Side-chain swaps in a nanobody against redox-active disulfide protein 2

A binder that covers greasy side chains must also satisfy the polar groups it buries beside them. That is the problem at this site on bacterial redox-active disulfide protein 2, where methionine, valines and aromatic rings lie among threonine hydroxyls and loop backbone. All structures and binding effects described here are computed predictions, and none is an experimental measurement.

The target sequence: MVEAEAAKTIAGVKVLGSGCAKCHALEDATRAALAELHMETTIDHVTDFSQIATYGVMTTPALVVDDKVVSYGKVLKKDEAKALIQKVRG

The starting nanobody: QLQLVESGGGLVQAGGSLRLSCTASGSSDALGWFRQGPGKEREFVASIETRDGDTYYADSVKGRFTISRDNAKNTLYLQMNSLKSEDTAVYYCAAESRDYYGTIKFHWGKGTRVTVSS

Here is the predicted structure of the unmutated complex.
């Protein structure tokens, strides 16, 4: 544990996208998945495409879990997001 | 393997215009342009999603640059208007796709040089 706890908490789960309806749907599904997993439900929504591109993604909406891009170009359902989060964290 | 071939770079006067082209040899989920100016890191310029045609721009180029695509020819364009000296860079075509194993891959062209003189 060499990194700051507050920085890790803030940077845990991100949704990348311009803030359209698809991005909000992904965010809602991801929040529900985190809640079912009894995990922190804070999600950082990155809307600046110059920043989004630094993740190596040009297709949105995208989901990032602990600095790993786990999905792009798809609006995940809750159970899909849950499985992907567990794969990274579990 | 996806291959990207850029063309259209050159020397242009400030206030002028230039059109870059990029021909892709295969399919991708998005195509875009990045640039690397002297002494700078590579930065995002513009992108287009191939399914929906949605376009995105860096703030520094909004209103001056237009990205577009000819789907039949699998060719990406960047129309650059009102060029400024800070637009001087090597411009790279980029594509985002998945490989055989489902891994997300970013593909880069070799770049085309744009020099904007005052």
């Amino acid at each position: 544990m060499v990194e700051a706890e507050a920085a890790k908490t803030i940077a845990g789960v991100k949704v990348l996208g311009s803030g359209c309806a698809k991005c909000h749907a992904l965010e809602d599904a991801t929040r529900a998945a985190l809640a079912e997993l009894h995990m922190e439900t804070t999600i950082d929504h990155v809307t600046d495409f110059s920043q989004i591109a630094t993740y190596g993604v040009m297709t949105t909406p995208a989901l990032v879990v602990d600095d790993k891009v786990v999905s792009y170009g798809k609006v995940l359902k809750k159970d899909e997001a849950k499985a992907l989060i567990q794969k990274v964290r579990g | 393997q996806l291959q990207l071939v850029e063309s259209g770079g050159g020397l242009v006067q400030a206030g002028g215009s230039l059109r870059l082209s990029c021909t892709a040899s295969g399919s991708s989920d998005a195509l875009g342009w990045f640039r690397q100016g002297p002494g700078k890191e590579r930065e995002f310029v513009a992108s287009i999603e191939t399914r929906d045609g949605d376009t995105y721009y860096a703030d520094s180029v909004k209103g001056r640059f237009t990205i577009s695509r000819d789907n039949a020819k699998n060719t990406l364009y960047l129309q650059m208007n009102s060029l400024k000296s800070e637009d001087t860079a090597v411009y790279y075509c980029a594509a985002e796709s998945r490989d055989y194993y489902g891994t997300i891959k970013f593909h880069w062209g070799k770049g085309t040089r744009v020099t904007v003189s005052s």

Residues are numbered sequentially along each chain, without an antibody scheme. Every swap is in the binder, and each variant is built on and compared with the reference, the best design so far.

What happens with serine in place of Gly32 and tyrosine in place of Ser47? Gly32 grazes target Met58, and Ser47 rests against it. Predicted affinity falls sharply, so the starting design remains the reference. No reliable binding arrangement emerges. Added bulk may crowd the methionine, though either swap could be responsible.

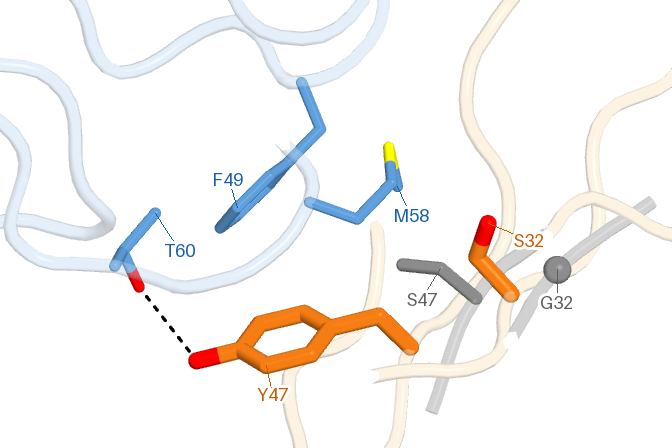
Tyrosine in place of Ser47 and serine in place of Gly32, with old side chains gray, new ones orange, and target Phe49, Met58 and Thr60 blue. In every panel, a dashed line is a polar contact in that particular model; a bond that most other predictions lack is treated as absent in the text.

What does proline in place of Ile104 do? The isoleucine lies against target Val69 and Tyr72, both on strands. This variant is a far better predicted binder and becomes the reference. Pro104 keeps both partners and adds target Val57, while binder Asp29 loses its hold on target Tyr72 and binder Phe106 reaches target Ala53. The compact ring probably suits this hydrophobic patch and may stiffen the binder's loop.

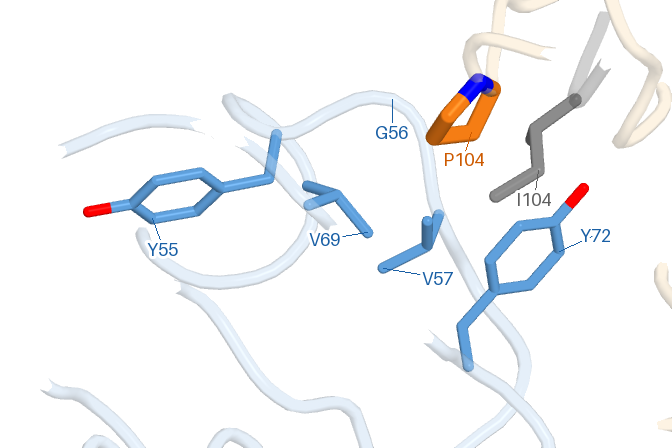
Proline in place of Ile104, beside target Val57, Val69 and Tyr72.

How does serine in place of Gly32 fare with alanine in place of Ser47? Both original residues border target Met58, the glycine only lightly. The variant comes out far behind in the prediction, with no dependable pose. Alanine adds no bulk, so suspicion falls on Ser32, shared with the earlier pair, although both pairs also remove Ser47.

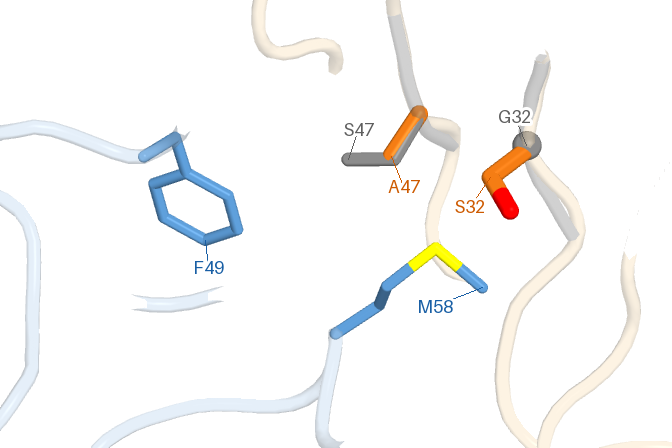
Alanine in place of Ser47 and serine in place of Gly32, overlaid on the earlier pose near target Phe49 and Met58.

What about tryptophan in place of Ala95 and phenylalanine in place of Ser97? These small residues just brush target Met58 and Tyr72, respectively. Predicted affinity decreases greatly. The binder cannot be placed with confidence, so contacts offer no explanation, but two large rings may be more than the base of this loop can hold.

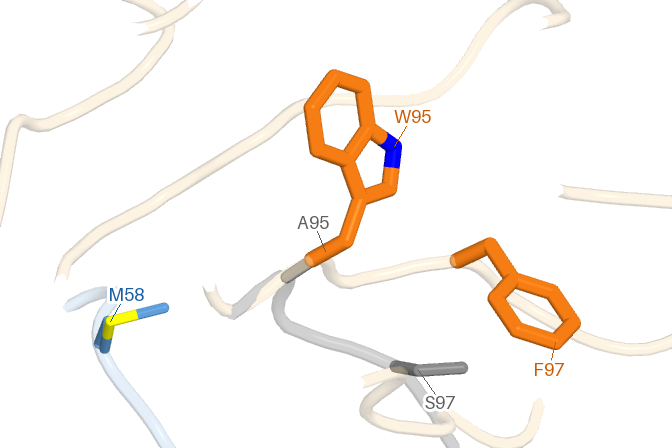
Phenylalanine in place of Ser97 and tryptophan in place of Ala95, overlaid on the earlier pose near target Met58.

What follows from leucine in place of Tyr56 and aspartate in place of Pro104? Tyr56 meets target Phe49, while Pro104 covers target Val57, Val69 and Tyr72. The result is a poorer predicted binder. It docks differently, with Leu56 skimming target Ser50 and Asp104 hydrogen bonding to target Ser18 and Thr60. A carboxylate plausibly prefers these polar partners to the valines, but the lost aromatic contact may matter too.

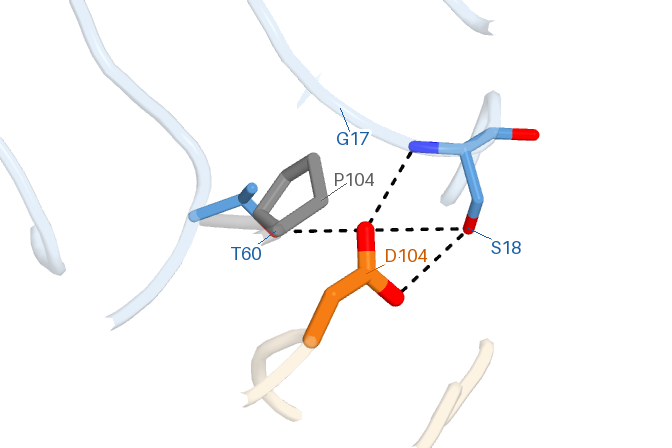
Aspartate in place of Pro104 near target Gly17, Ser18 and Thr60, with the old binder overlaid on the new pose.

How do proline in place of Arg98 and arginine in place of Thr103 compare with the reference? Arg98 leans on target Tyr72 and hydrogen bonds to it, whereas Thr103 has no lasting partner. Predicted affinity rises, and both swaps join the reference. Each new residue only grazes that tyrosine, but binder Asp29 regains its hydrogen bond to it and also touches target Thr59. A changed loop shape may help, though neither swap can be credited alone.

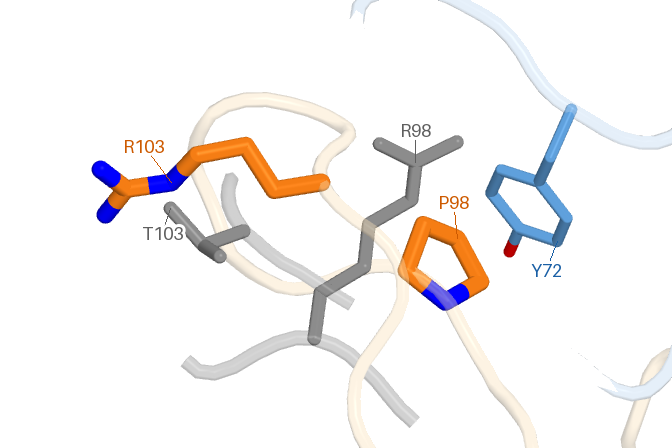
Proline in place of Arg98 and arginine in place of Thr103, beside target Tyr72.

What is the effect of phenylalanine in place of Gly32? The glycine makes only glancing contact with target Met58. This single swap is predicted to weaken binding severely, and it leaves no trustworthy pose. Together with the two serine variants, it suggests that position 32 lacks room for a side chain or needs glycine's backbone freedom.

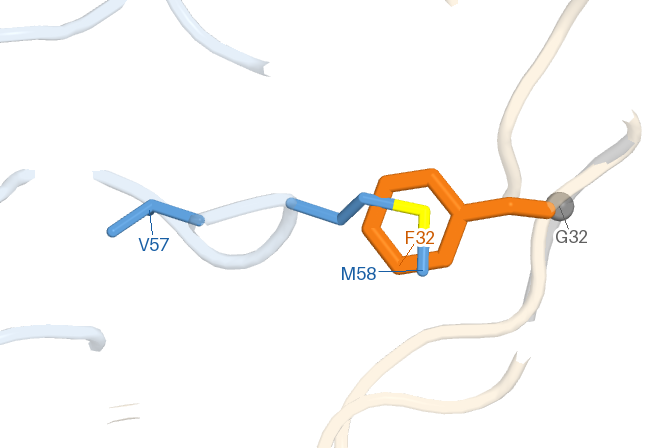
Phenylalanine in place of Gly32, overlaid on the earlier pose near target Val57 and Met58.

How does leucine in place of Pro104 behave? The proline sits against target Val57, Val69 and Tyr72. Predicted affinity decreases, so proline stays. Leucine keeps two of those partners but misses Val69, and binder Asp29 again lets go of target Tyr72. Since isoleucine also trails proline, shape or rigidity seems to matter beyond greasiness.

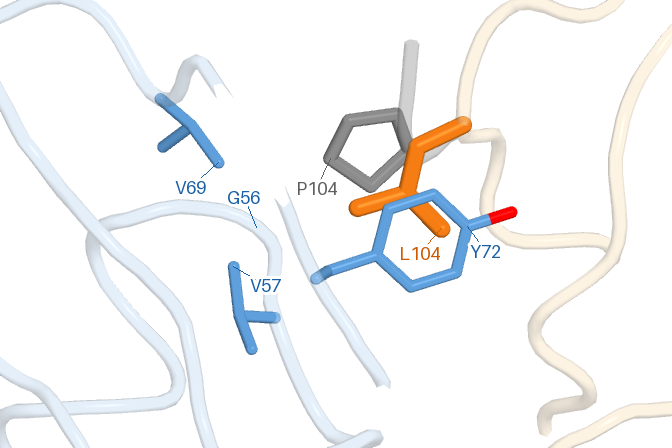
Leucine in place of Pro104, beside target Val57, Val69 and Tyr72.

What comes of aspartate in place of Leu31 and tyrosine in place of Phe106? Leu31 scarcely reaches target Met58, while Phe106 lies along target Gly56, Val57 and Met58. The pair makes a much poorer predicted binder. Asp31 now brushes target Ala21, and Tyr106 skims target Gly19 and Cys20. Added polarity may dislodge the binder from the methionine loop, but the two effects cannot be separated.

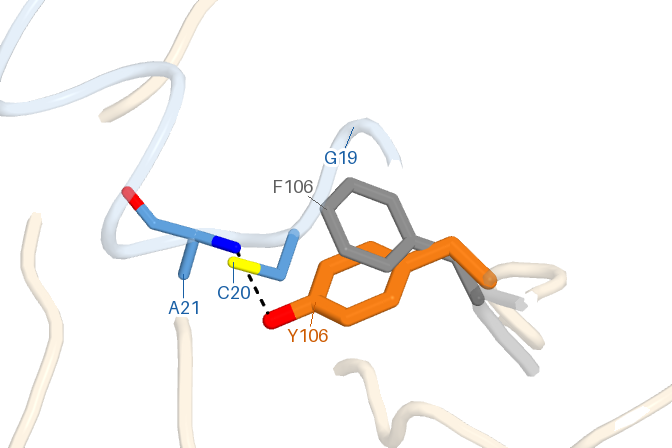
Tyrosine in place of Phe106 near target Gly19, Cys20 and Ala21, with the old binder overlaid on the new pose.

What happens with tyrosine in place of both Asp29 and Ala30? Asp29 hydrogen bonds to target Thr59 and Tyr72, and Ala30 nestles against target Met58. Predicted affinity falls steeply, and no convincing complex forms. The rings may crowd this edge of the site, and losing the aspartate could add to the cost.

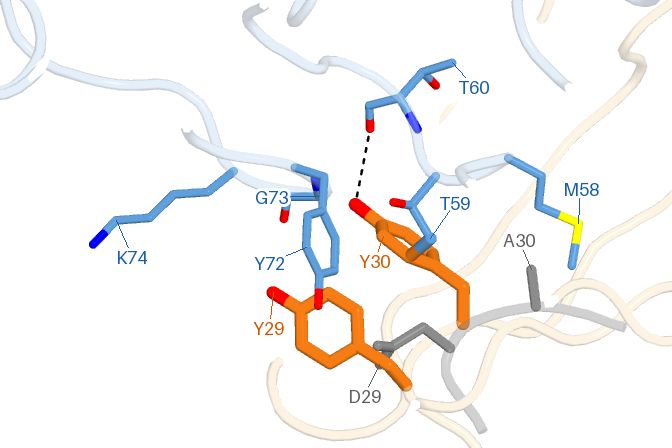
Tyrosine in place of both Ala30 and Asp29, near target Met58, Thr59, Thr60 and Tyr72.

What do proline in place of Arg51 and arginine in place of Gly102 change? The originals lightly touch target Gly73 and Tyr72, respectively. In the prediction, this variant comes out far behind. Pro51 has no stable partner, Arg102 grazes target Val69, and binder Asp29 loses target Thr59 and Tyr72. The swapped residues' own contacts explain little, but adding proline or removing glycine may reshape the loops.

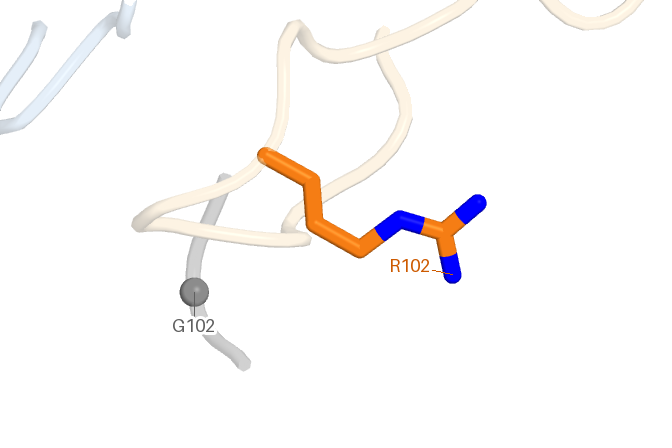
Arginine in place of Gly102, with the old binder overlaid on the new pose and no target residue close enough to draw.

What results from methionine in place of Ser47 and tryptophan in place of Glu96? Ser47 touches target Met58. Glu96 lies against target Val57, Met58, Thr59 and Tyr72, hydrogen bonding to the backbone of Met58 and Thr59 and to the threonine's hydroxyl. These swaps are predicted to weaken binding greatly, and the binder finds no settled position. Tryptophan cannot reproduce the carboxylate's hydrogen bonds, which is a likely cause, though the longer side chain at 47 may also interfere.

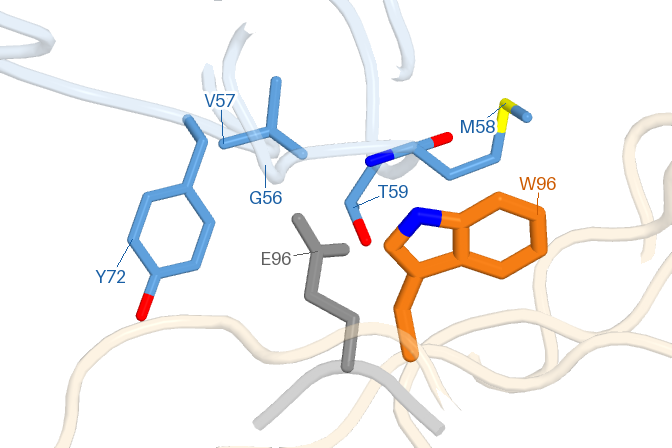
Tryptophan in place of Glu96, near target Val57, Met58, Thr59 and Tyr72.

How does phenylalanine in place of Tyr56 fare? The tyrosine rests on target Phe49, part of a helix. Predicted affinity is essentially unchanged, and the reference keeps Tyr56. Phenylalanine makes the same contact, which suggests that the ring does the work and the hydroxyl adds little.

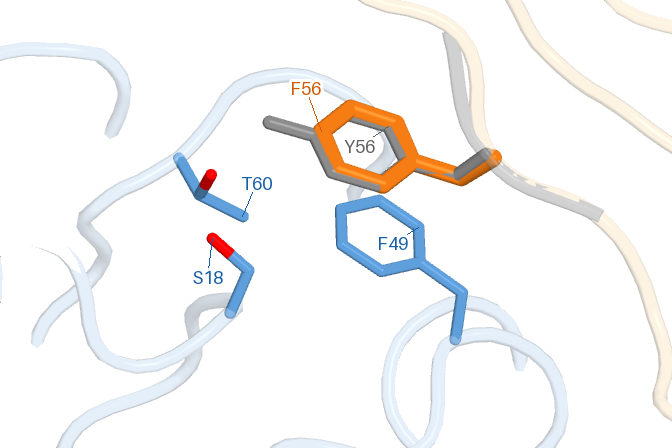
Phenylalanine in place of Tyr56, near target Ser18, Phe49 and Thr60.

What about arginine in place of Tyr56 with glutamine in place of Arg103? Tyr56 sits against target Phe49, and Arg103 just reaches target Tyr72. This is a far poorer predicted binder. Arg56 still meets Phe49 and hydrogen bonds to target Thr60, while Gln103 bonds to the backbone of target Val69. However, binder Phe44 loses target Ser50 and Ala53. The new hydrogen bonds apparently cannot make up for looser contact with the helix, although either swap may be the cause.

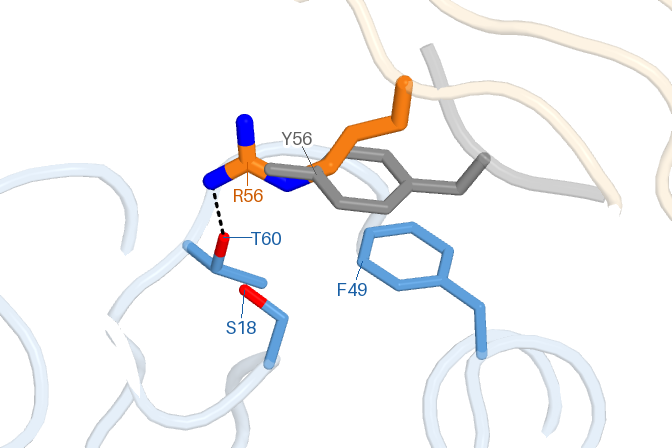
Arginine in place of Tyr56, near target Ser18, Phe49 and Thr60.

How do methionine in place of Gly102 and tyrosine in place of Pro104 behave? Gly102 skims target Tyr72, while Pro104 contacts that ring and target Val57 and Val69. Predicted affinity falls. Met102 brushes target Tyr55, and Tyr104 trades the hydrophobic patch for a backbone-to-backbone hydrogen bond with target Thr54. Binder Asp29 also parts from target Tyr72. The larger residues probably shift the loop out of its seat.

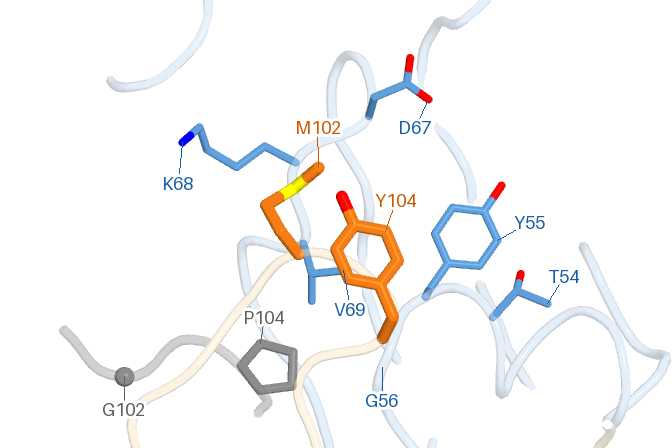
Tyrosine in place of Pro104 and methionine in place of Gly102 near target Thr54, Tyr55 and Val69, with the old binder overlaid on the new pose.

What do serine in place of Ala30 and threonine in place of Ser97 do? Ala30 lies against target Met58, and Ser97 lightly touches target Tyr72. The variant comes out ahead in the prediction, and both swaps enter the reference. Ser30 keeps the methionine contact and adds a hydrogen bond to target Thr59, while Thr97 still only grazes the tyrosine. Gaining that bond with little extra bulk is a plausible reason, but the threonine may contribute too.

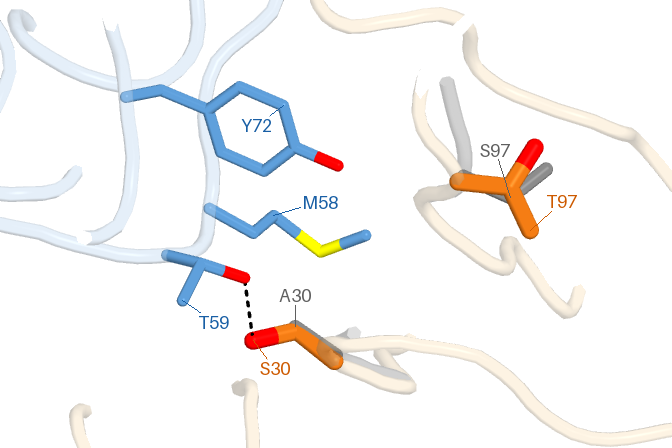
Serine in place of Ala30 and threonine in place of Ser97, near target Met58, Thr59 and Tyr72.

This last variant is the best overall and a far better predicted binder than the starting nanobody. It differs from the start by Ser30, Thr97, Pro98, Arg103 and Pro104, and its interface is modelled with confidence.

Its sequence: QLQLVESGGGLVQAGGSLRLSCTASGSSDSLGWFRQGPGKEREFVASIETRDGDTYYADSVKGRFTISRDNAKNTLYLQMNSLKSEDTAVYYCAAETPDYYGRPKFHWGKGTRVTVSS

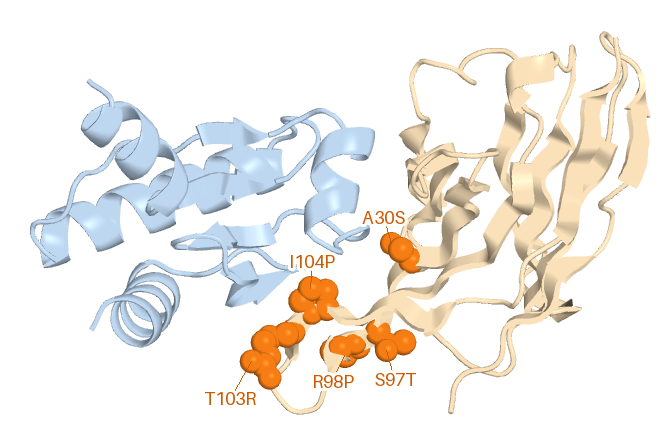
The whole final complex, with the target pale blue, the binder pale orange, and side chains that differ from the start as orange spheres.

The predictions favor a binder that fits closely around the target loop from Gly56 to Thr60. Small binder residues, Ser30, Gly32 and Ser47, appear to leave room for target Met58, while the rings of binder Phe34 and Phe106 lie against it. Polar partners matter alongside them: binder Glu96 and Glu49 hydrogen bond to the loop's backbone, Ser30 to target Thr59, and Asp29 to target Tyr72. On the helix side, binder Phe44 and an aromatic ring at position 56, tyrosine or phenylalanine, cover target Phe49.

Against target Val57, Val69 and Tyr72, the predictions prefer compact proline at binder position 104, the only gain traced to a single swap. Pro98 with Arg103, and Ser30 with Thr97, are supported only as pairs. The predictions disfavor replacing binder Gly32 and, on the less direct evidence of paired swaps, adding large side chains around the methionine, giving up Glu96 or Gly102, or putting a charge at position 56 or 104. Here a new hydrogen bond accompanies higher predicted affinity only when the main hydrophobic contacts stay in place.